Design review of a minibinder against a bacterial VOC domain-containing protein

The target is a bacterial VOC domain-containing protein. Its site comprises a helix, the loop that follows it and part of a neighbouring strand.

Target sequence: MQIGHIELFVTDTAQARQFYEDVLGLEVTAVQGNGQFIWLKLADTEILLRPGLESPFISAYDQATAGLVLYTDNIDQTARTLARRGLKFQVNDGDDDCLTFTDPDGHWFQLVNPEDH

Starting binder, 84 residues: SFLNLPIPEGKLVAAIYEPKDPNDPIKDVSLLFRARTDKNGIVHVTGLAVINYKNGKVELKDFDFKIKAKTAQELIDKIVEKLQ

This is the structural model for those sequences.
């Protein structure tokens, strides 16, 4: 068996689409359900944005129930590109060399160079 | 939480600066940078600043500064001072 796609439950699909398409630069591949279901592609991975309920606030990546790890071969360039598009990274106090952030609904991501692992 | 912390040597830092003056037109500054202190105590800092204004304007500035600082907070304050 294999992971087929990832589903992210969002309170506002249009707002979430702006984040994933305009900030993260993911490709929109299909729109269904009168705009409530948005298919996105991140390299070889498919992501579905779909309506969901508001989630409890989680203030850190390592306290989340799930996290998506994004690989880059150039963390400085990737982080600068995302920041120019309006992404706000979690303040990290200079404690480690990875960056974390959320989408508008509090889904947690980590940006990392896999060569550092 | 950078008050008395040392310079974060070689790490990729995400930080935020908020002006203390309520009349400052800047809402906040998001900083993304790396810092290295040379043998003369001069901090070489390279990064990107996203300056968010209270009126909704956003300004983007790349920076490459040489700053004399002993703490992370002093470094951040001086980065923002030099961006203006």
């Amino acid at each position: 068996m294999q992971i087929g796609h990832i589903e992210l439950f969002v309170t506002d699909t249009a707002q979430a689409r702006q984040f994933y398409e305009d900030v993260l630069g993911l490709e929109v591949t299909a729109v269904q359900g009168n705009g409530q279901f948005i298919w996105l592609k991140l390299a070889d991975t498919e992501i579905l944005l779909r309506p969901g309920l508001e989630s409890p606030f989680i203030s850190a990546y390592d306290q989340a129930t799930a996290g998506l790890v994004l690989y880059t071969d150039n963390i400085d360039q990737t982080a600068r590109t995302l920041a120019r598009r309006g992404l706000k990274f979690q303040v990290n106090d200079g404690d480690d060399d990875c960056l974390t952030f959320t989408d508008p609904d509090g889904h947690w991501f980590q940006l990392v160079n896999p060569e550092d692992h | 939480s950078f008050l008395n912390l040392p310079i974060p040597e070689g790490k990729l830092v995400a930080a935020i600066y908020e002006p203390k003056d309520p009349n400052d037109p800047i809402k906040d500054v998001s900083l993304l940078f790396r810092a290295r202190t040379d043998k003369n105590g001069i901090v070489h800092v390279t990064g990107l600043a996203v300056i968010n204004y209270k009126n909704g304007k956003v300004e983007l500035k790349d920076f490459d500064f040489k700053i004399k600082a002993k703490t992370a907070q002093e470094l951040i304050d001086k980065i923002v001072e030099k961006l203006q």

The target's helix carries nonpolar Ile75, Ala79 and Ala83 among charged Asp76, Arg80 and Arg84. Its loop runs from Lys88 and Phe89 into an acidic stretch ending at Asp97, and its strand supplies Leu99.

In the starting binder, Leu12, Ile16, Leu32, Leu48 and Leu60 rest against this surface, Ala14 pairs its backbone with target Asn92, and Asp28, Arg34 and Asp62 form salt bridges. All structures here are modelled, and each substitution's effect is inferred from a computed assessment of the interface, with nothing measured. Each variant is built on and compared with the current lead, initially the starting binder.

1. A14F with L32A is predicted to weaken binding greatly. In the lead, Ala14 on the first strand hydrogen-bonds to target Asn92, and Leu32 on the second lies against target Ala79 and Arg80. The variant has no reliable bound position. A ring may crowd the backbone pairing, or alanine may leave a gap at the helix.

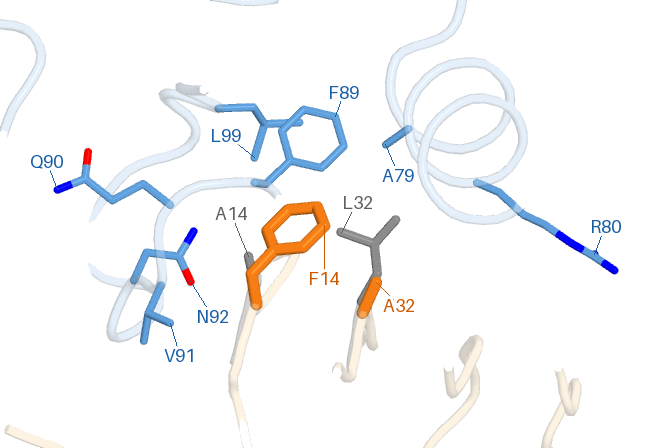
A14F and L32A near target Ala79, Arg80 and Asn92, with old side chains in gray, new ones in orange and target residues in blue. In every panel, a dashed line is a polar contact in that particular model; the discussion ignores those that don't recur across predictions.

2. K11G is predicted to improve binding and becomes the current lead. The loop lysine lies against target Gly94, whereas glycine only grazes Gly94, Asp96 and Asp97. Binder Arg34 also loses its packing against target Asp76, though their salt bridge remains. The contacts do not explain the gain; glycine's flexibility may let the loop settle more easily.

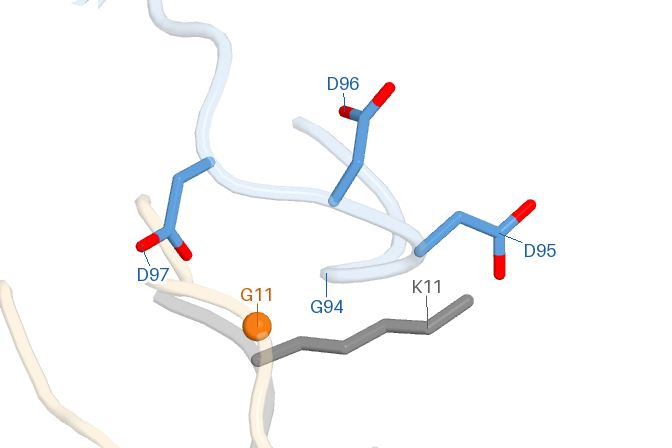
K11G beside the target loop from Gly94 to Asp97.

3. With P8K, predicted binding is essentially unchanged, and the substitution is not kept. The loop proline scarcely reaches target Asp93 and Gly94, while lysine lies against Gly94 and Asp95 and forms a backbone hydrogen bond with Asp93. Losing proline's rigidity may offset the added contact.

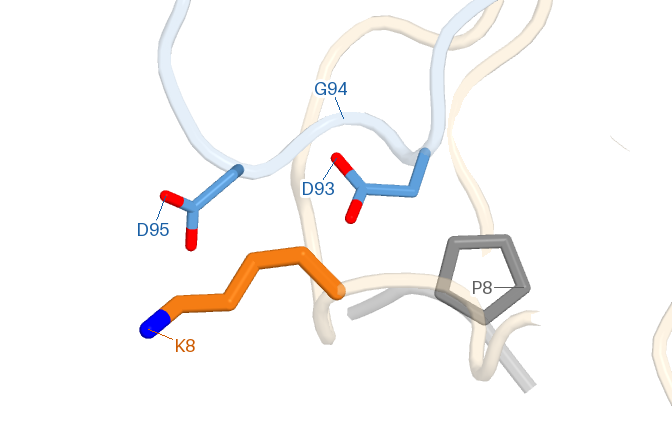
P8K beside target Asp93, Gly94 and Asp95.

4. A15Y, S30Y and R34K together are predicted to impair binding severely. First-strand position 15 still only brushes target Val91. On the second strand, Tyr30 engages target Lys88 more fully than serine and hydrogen-bonds to the Phe89 backbone. Lys34 bridges only to target Asp76, where arginine's broader charged group also reaches Asp97. Binder Leu12 loses contact with target Ile75 and its hydrogen bond to Asp97, and binder Leu48 shifts from target Arg80 to Ala83. These losses plausibly outweigh the gains.

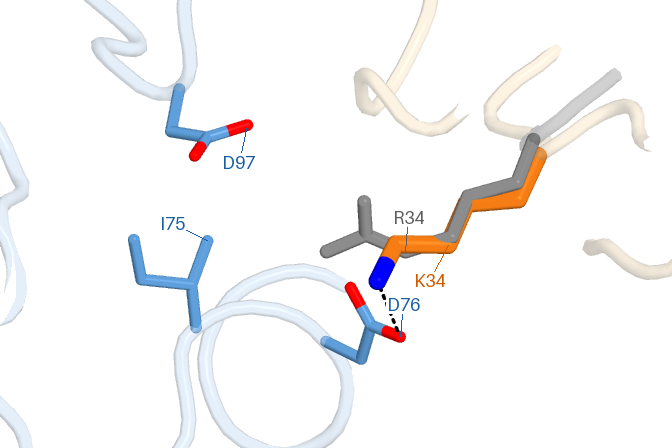
R34K with target Ile75, Asp76 and Asp97.

5. The L32F variant is predicted to bind far worse. Leucine sits against target Ala79 and Arg80, while phenylalanine meets Ala83 and Phe89 instead. As the only substitution, it suggests that a rigid ring fits this space poorly despite being hydrophobic.

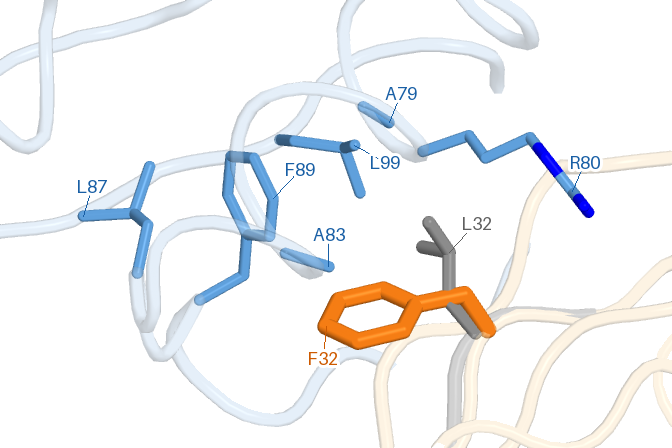
L32F among target Ala79, Arg80, Ala83 and Phe89.

6. With A14W and R34D, predicted binding is sharply reduced. No dependable complex emerges to explain why. Tryptophan may obstruct the backbone pairing of Ala14 with target Asn92, and aspartate would put a negative charge beside target Asp76 and Asp97, the partners of binder Arg34.

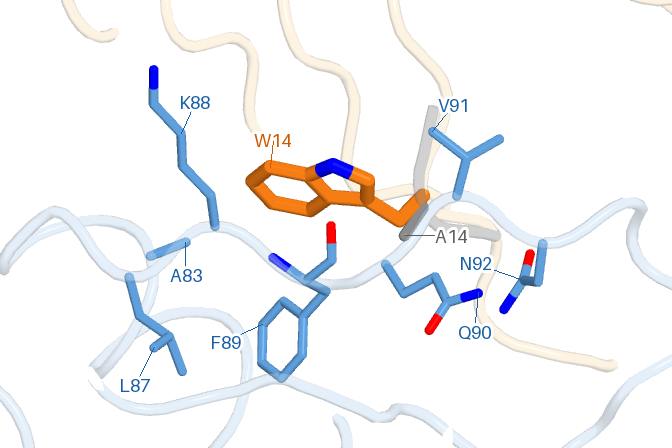
A14W near the target loop from Lys88 to Asn92.

7. The combination of L12Q, L48W and D62K is predicted to weaken binding greatly. The binder's placement becomes uncertain. In the lead, loop residue Leu12 covers target Ile75 and Leu99, while third-strand Leu48 and fourth-strand Asp62 engage target Arg80 and Arg84 through packing and salt bridges, respectively. Added polarity, excess bulk and charge repulsion could each contribute.

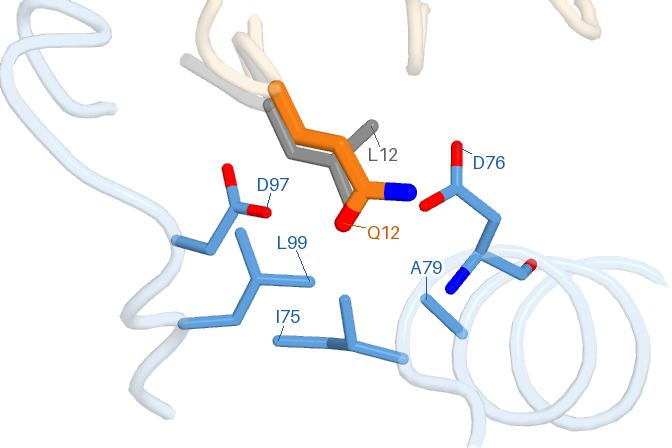
L12Q, overlaid on the lead's pose, near target Ile75 and Leu99.

8. L32M with D62E is predicted to impair binding. Methionine retains leucine's contacts with target Ala79 and Arg80 and adds Ala83 and Phe89. Glutamate keeps the salt bridge to target Arg84 but loses the one to Arg80. That loss, or the cost of ordering two more flexible side chains, may be responsible.

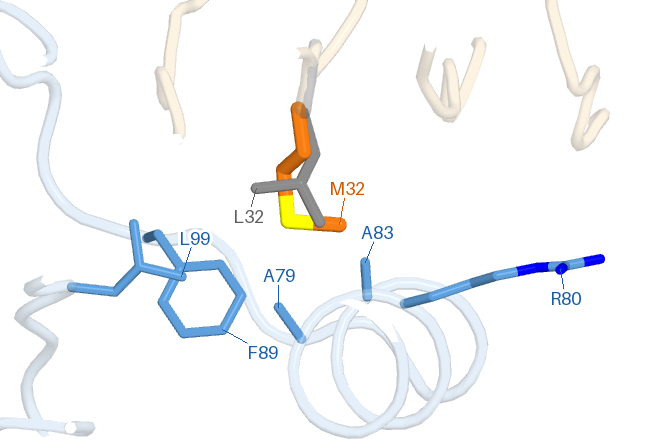
L32M among target Ala79, Arg80, Ala83 and Phe89.

9. The variant carrying F2L, L12F and A14E is predicted to bind much worse. Its contacts cannot be assigned reliably. Loop residue Phe2 has no consistent partner in the lead, so likelier causes are a ring at position 12 crowding target Ile75 and Leu99, or glutamate disturbing the pairing with target Asn92 near the acidic stretch.

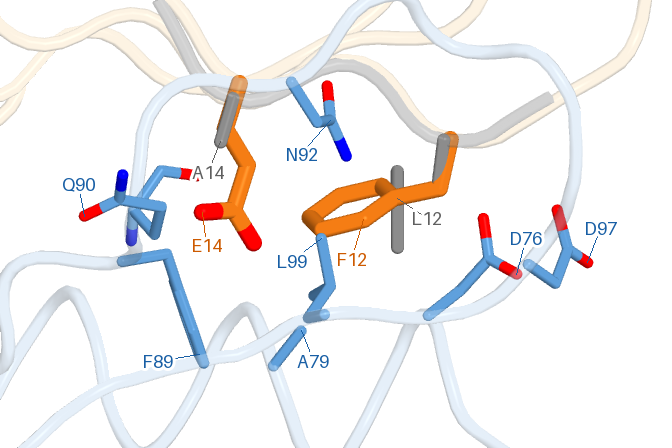
L12F and A14E, overlaid on the lead's pose, near target Asn92, Asp97 and Leu99.

10. S30N with L60A is predicted to strengthen binding, and both join K11G in the current lead. Asparagine lies against target Lys88, which serine hardly reaches. Alanine on the fourth strand preserves leucine's contact with target Arg84, and binder Leu32 gains target Phe89. A slightly longer side chain at one site and a shorter one at the other may seat the sheet better, but their effects are not separated.

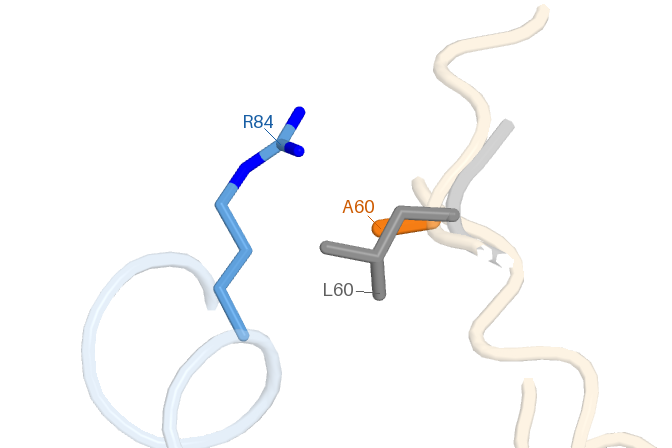
L60A beside target Arg84.

11. With L12I, R34M and L48K, predicted binding is greatly reduced. There is no trustworthy bound arrangement. Isoleucine branches earlier than leucine and may fit target Ile75 and Leu99 less well. Methionine cannot replace the salt bridges to target Asp76 and Asp97, and lysine would bring positive charge to target Arg80 and Arg84.

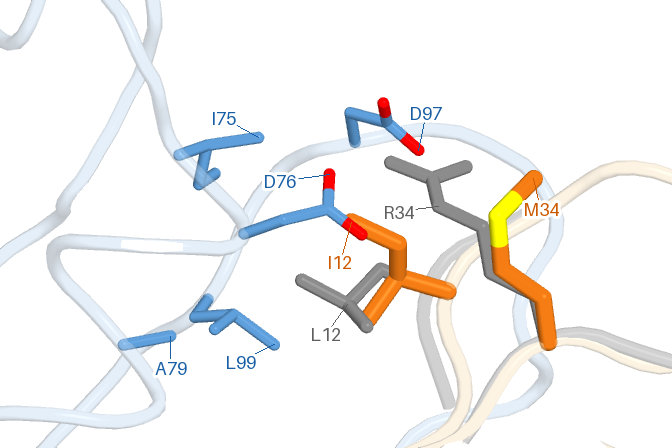
L12I and R34M, overlaid on the lead's pose, near target Ile75, Asp76, Asp97 and Leu99.

12. L12Y with N30W is predicted to weaken binding. Tyrosine keeps target Leu99 but trades Ile75 for Asp76, Ala79 and hydrogen bonds to Arg80 and the Asp96 backbone. Tryptophan, like asparagine, rests on target Lys88, and binder Gly11 gains a backbone bond to target Gly94. The added bonds may not compensate for uncovering Ile75, though tryptophan could also carry a cost.

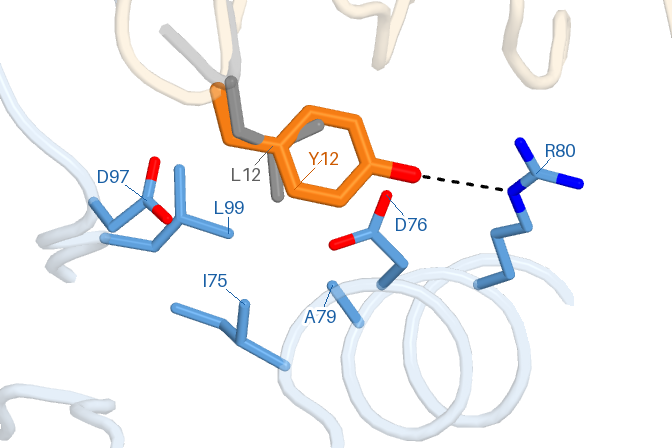
L12Y among target Ile75, Asp76, Arg80 and Leu99.

13. Combining L12Q, N30Q and A60V gives a variant predicted to bind worse. Gln12 keeps its backbone hydrogen bonds and its contact with target Leu99, but loses Ile75. Gln30 exchanges packing on target Lys88 for bonds to the Leu87 and Phe89 backbone. Val60 stays on target Arg84, and binder Phe2 gains target Asn92 and Asp93. Lost nonpolar contact with Ile75 is again a plausible cause.

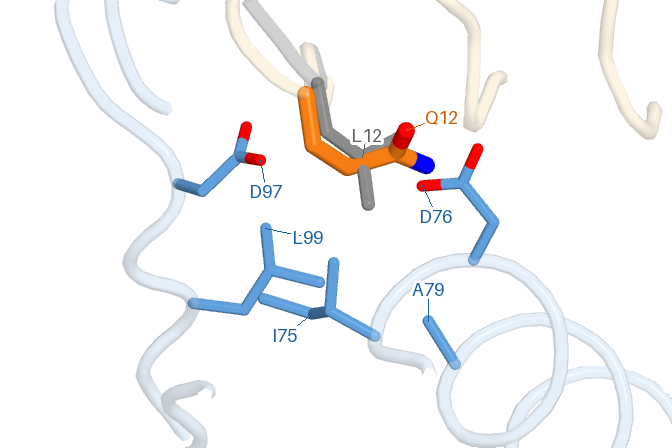
L12Q near target Ile75, Asp97 and Leu99.

14. V13E, I16T and L32A are together predicted to impair binding severely. The variant cannot be placed with confidence. On the lead's first strand, Val13 skims target Asn92 and Gly94 and Ile16 meets Val91, while binder Leu32 spans target Ala79 and Phe89. Threonine and alanine would shrink the nonpolar contacts, and glutamate may repel the target's acidic loop.

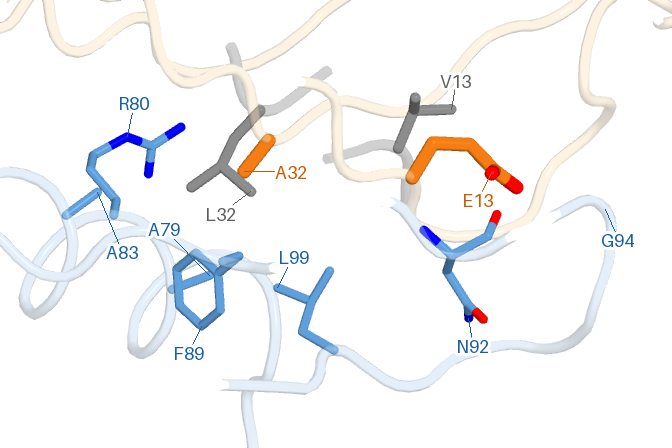
L32A and V13E with target Ala79, Phe89, Asn92 and Gly94.

15. With P8K, F33Y and K66E, predicted binding is improved, and all three enter the current lead. Where proline grazes target Asp93, Lys8 lies against Gly94 and forms a salt bridge with Asp95. Strand positions 33 and 66 have no consistent target contact before or after. Binder Phe2 gains target Val91 and Asp93, while binder Ala14 loses a hydrogen bond to Asn92 but keeps the backbone pairing. The salt bridge may help, yet P8K alone is neutral in variant 3, so it cannot take sole credit.

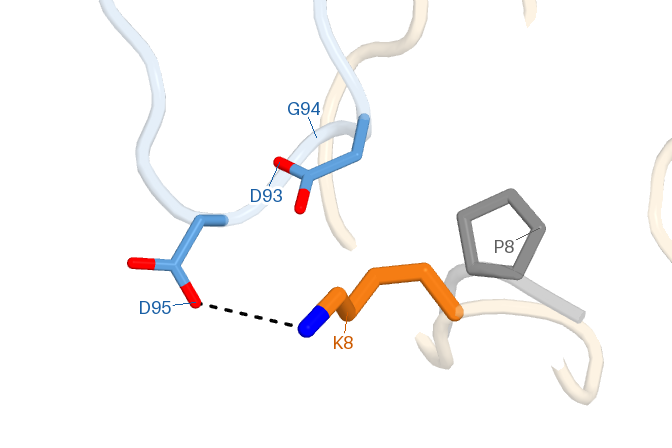
P8K with target Asp93, Gly94 and Asp95.

16. The variant with V13Q, L32Q and G47Y is predicted to bind far worse. Its bound position is unresolved. Gln32 would put a polar group where leucine meets target Ala79 and Phe89. In the lead, Val13 only skirts the target loop and third-strand Gly47 just reaches target Arg80, so larger residues there might also crowd the interface.

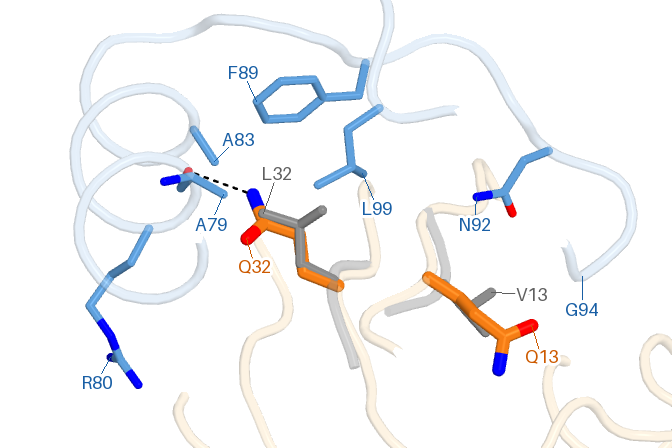
L32Q and V13Q with target Ala79, Phe89, Asn92 and Gly94.

The best design is variant 15, which carries P8K, K11G, S30N, F33Y, L60A and K66E. It is predicted to bind far better than the starting binder, and its interface is modelled with confidence.

Final sequence: SFLNLPIKEGGLVAAIYEPKDPNDPIKDVNLLYRARTDKNGIVHVTGLAVINYKNGKVEAKDFDFEIKAKTAQELIDKIVEKLQ

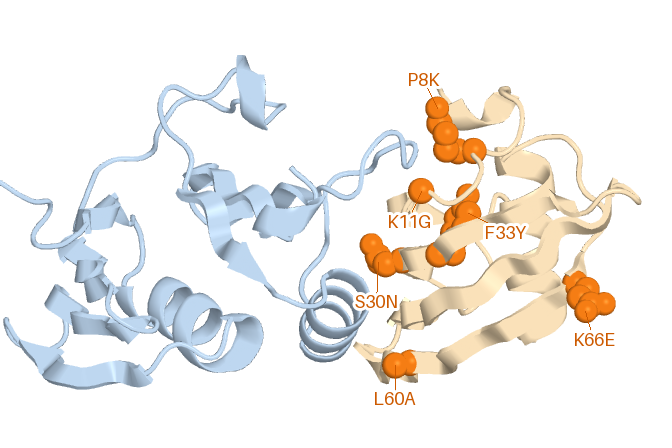
The final complex, with the target in pale blue, the binder in pale orange and side chains that differ from the start as orange spheres.

For this target, the predictions favor a binder with a compact aliphatic centre: Leu12 against target Ile75 and Leu99, and Leu32 against target Ala79 and Phe89. Every variant replacing either leucine fares worse, although only L32F is tested alone. Binder Ile16 on target Val91, and binder Leu48 and Val50 on the target helix, extend this surface. A small residue at binder position 14 appears to suit the backbone pairing with target Asn92.

Around that centre, the predictions favor complementary charges: binder Arg34 for target Asp76 and Asp97, binder Asp62 for target Arg80 and Arg84, and possibly binder Lys8 for target Asp95. Binder Asp28 pairs with target Lys88 but is never varied. Glycine is favored over lysine at position 11, and Asn30 and Ala60 are favored as a pair. The predictions argue against a ring at position 32 and, on the weaker evidence of combined substitutions, against bulk at 14, aromatic or polar replacements for the central leucines, and reversed charges at 34 and 62.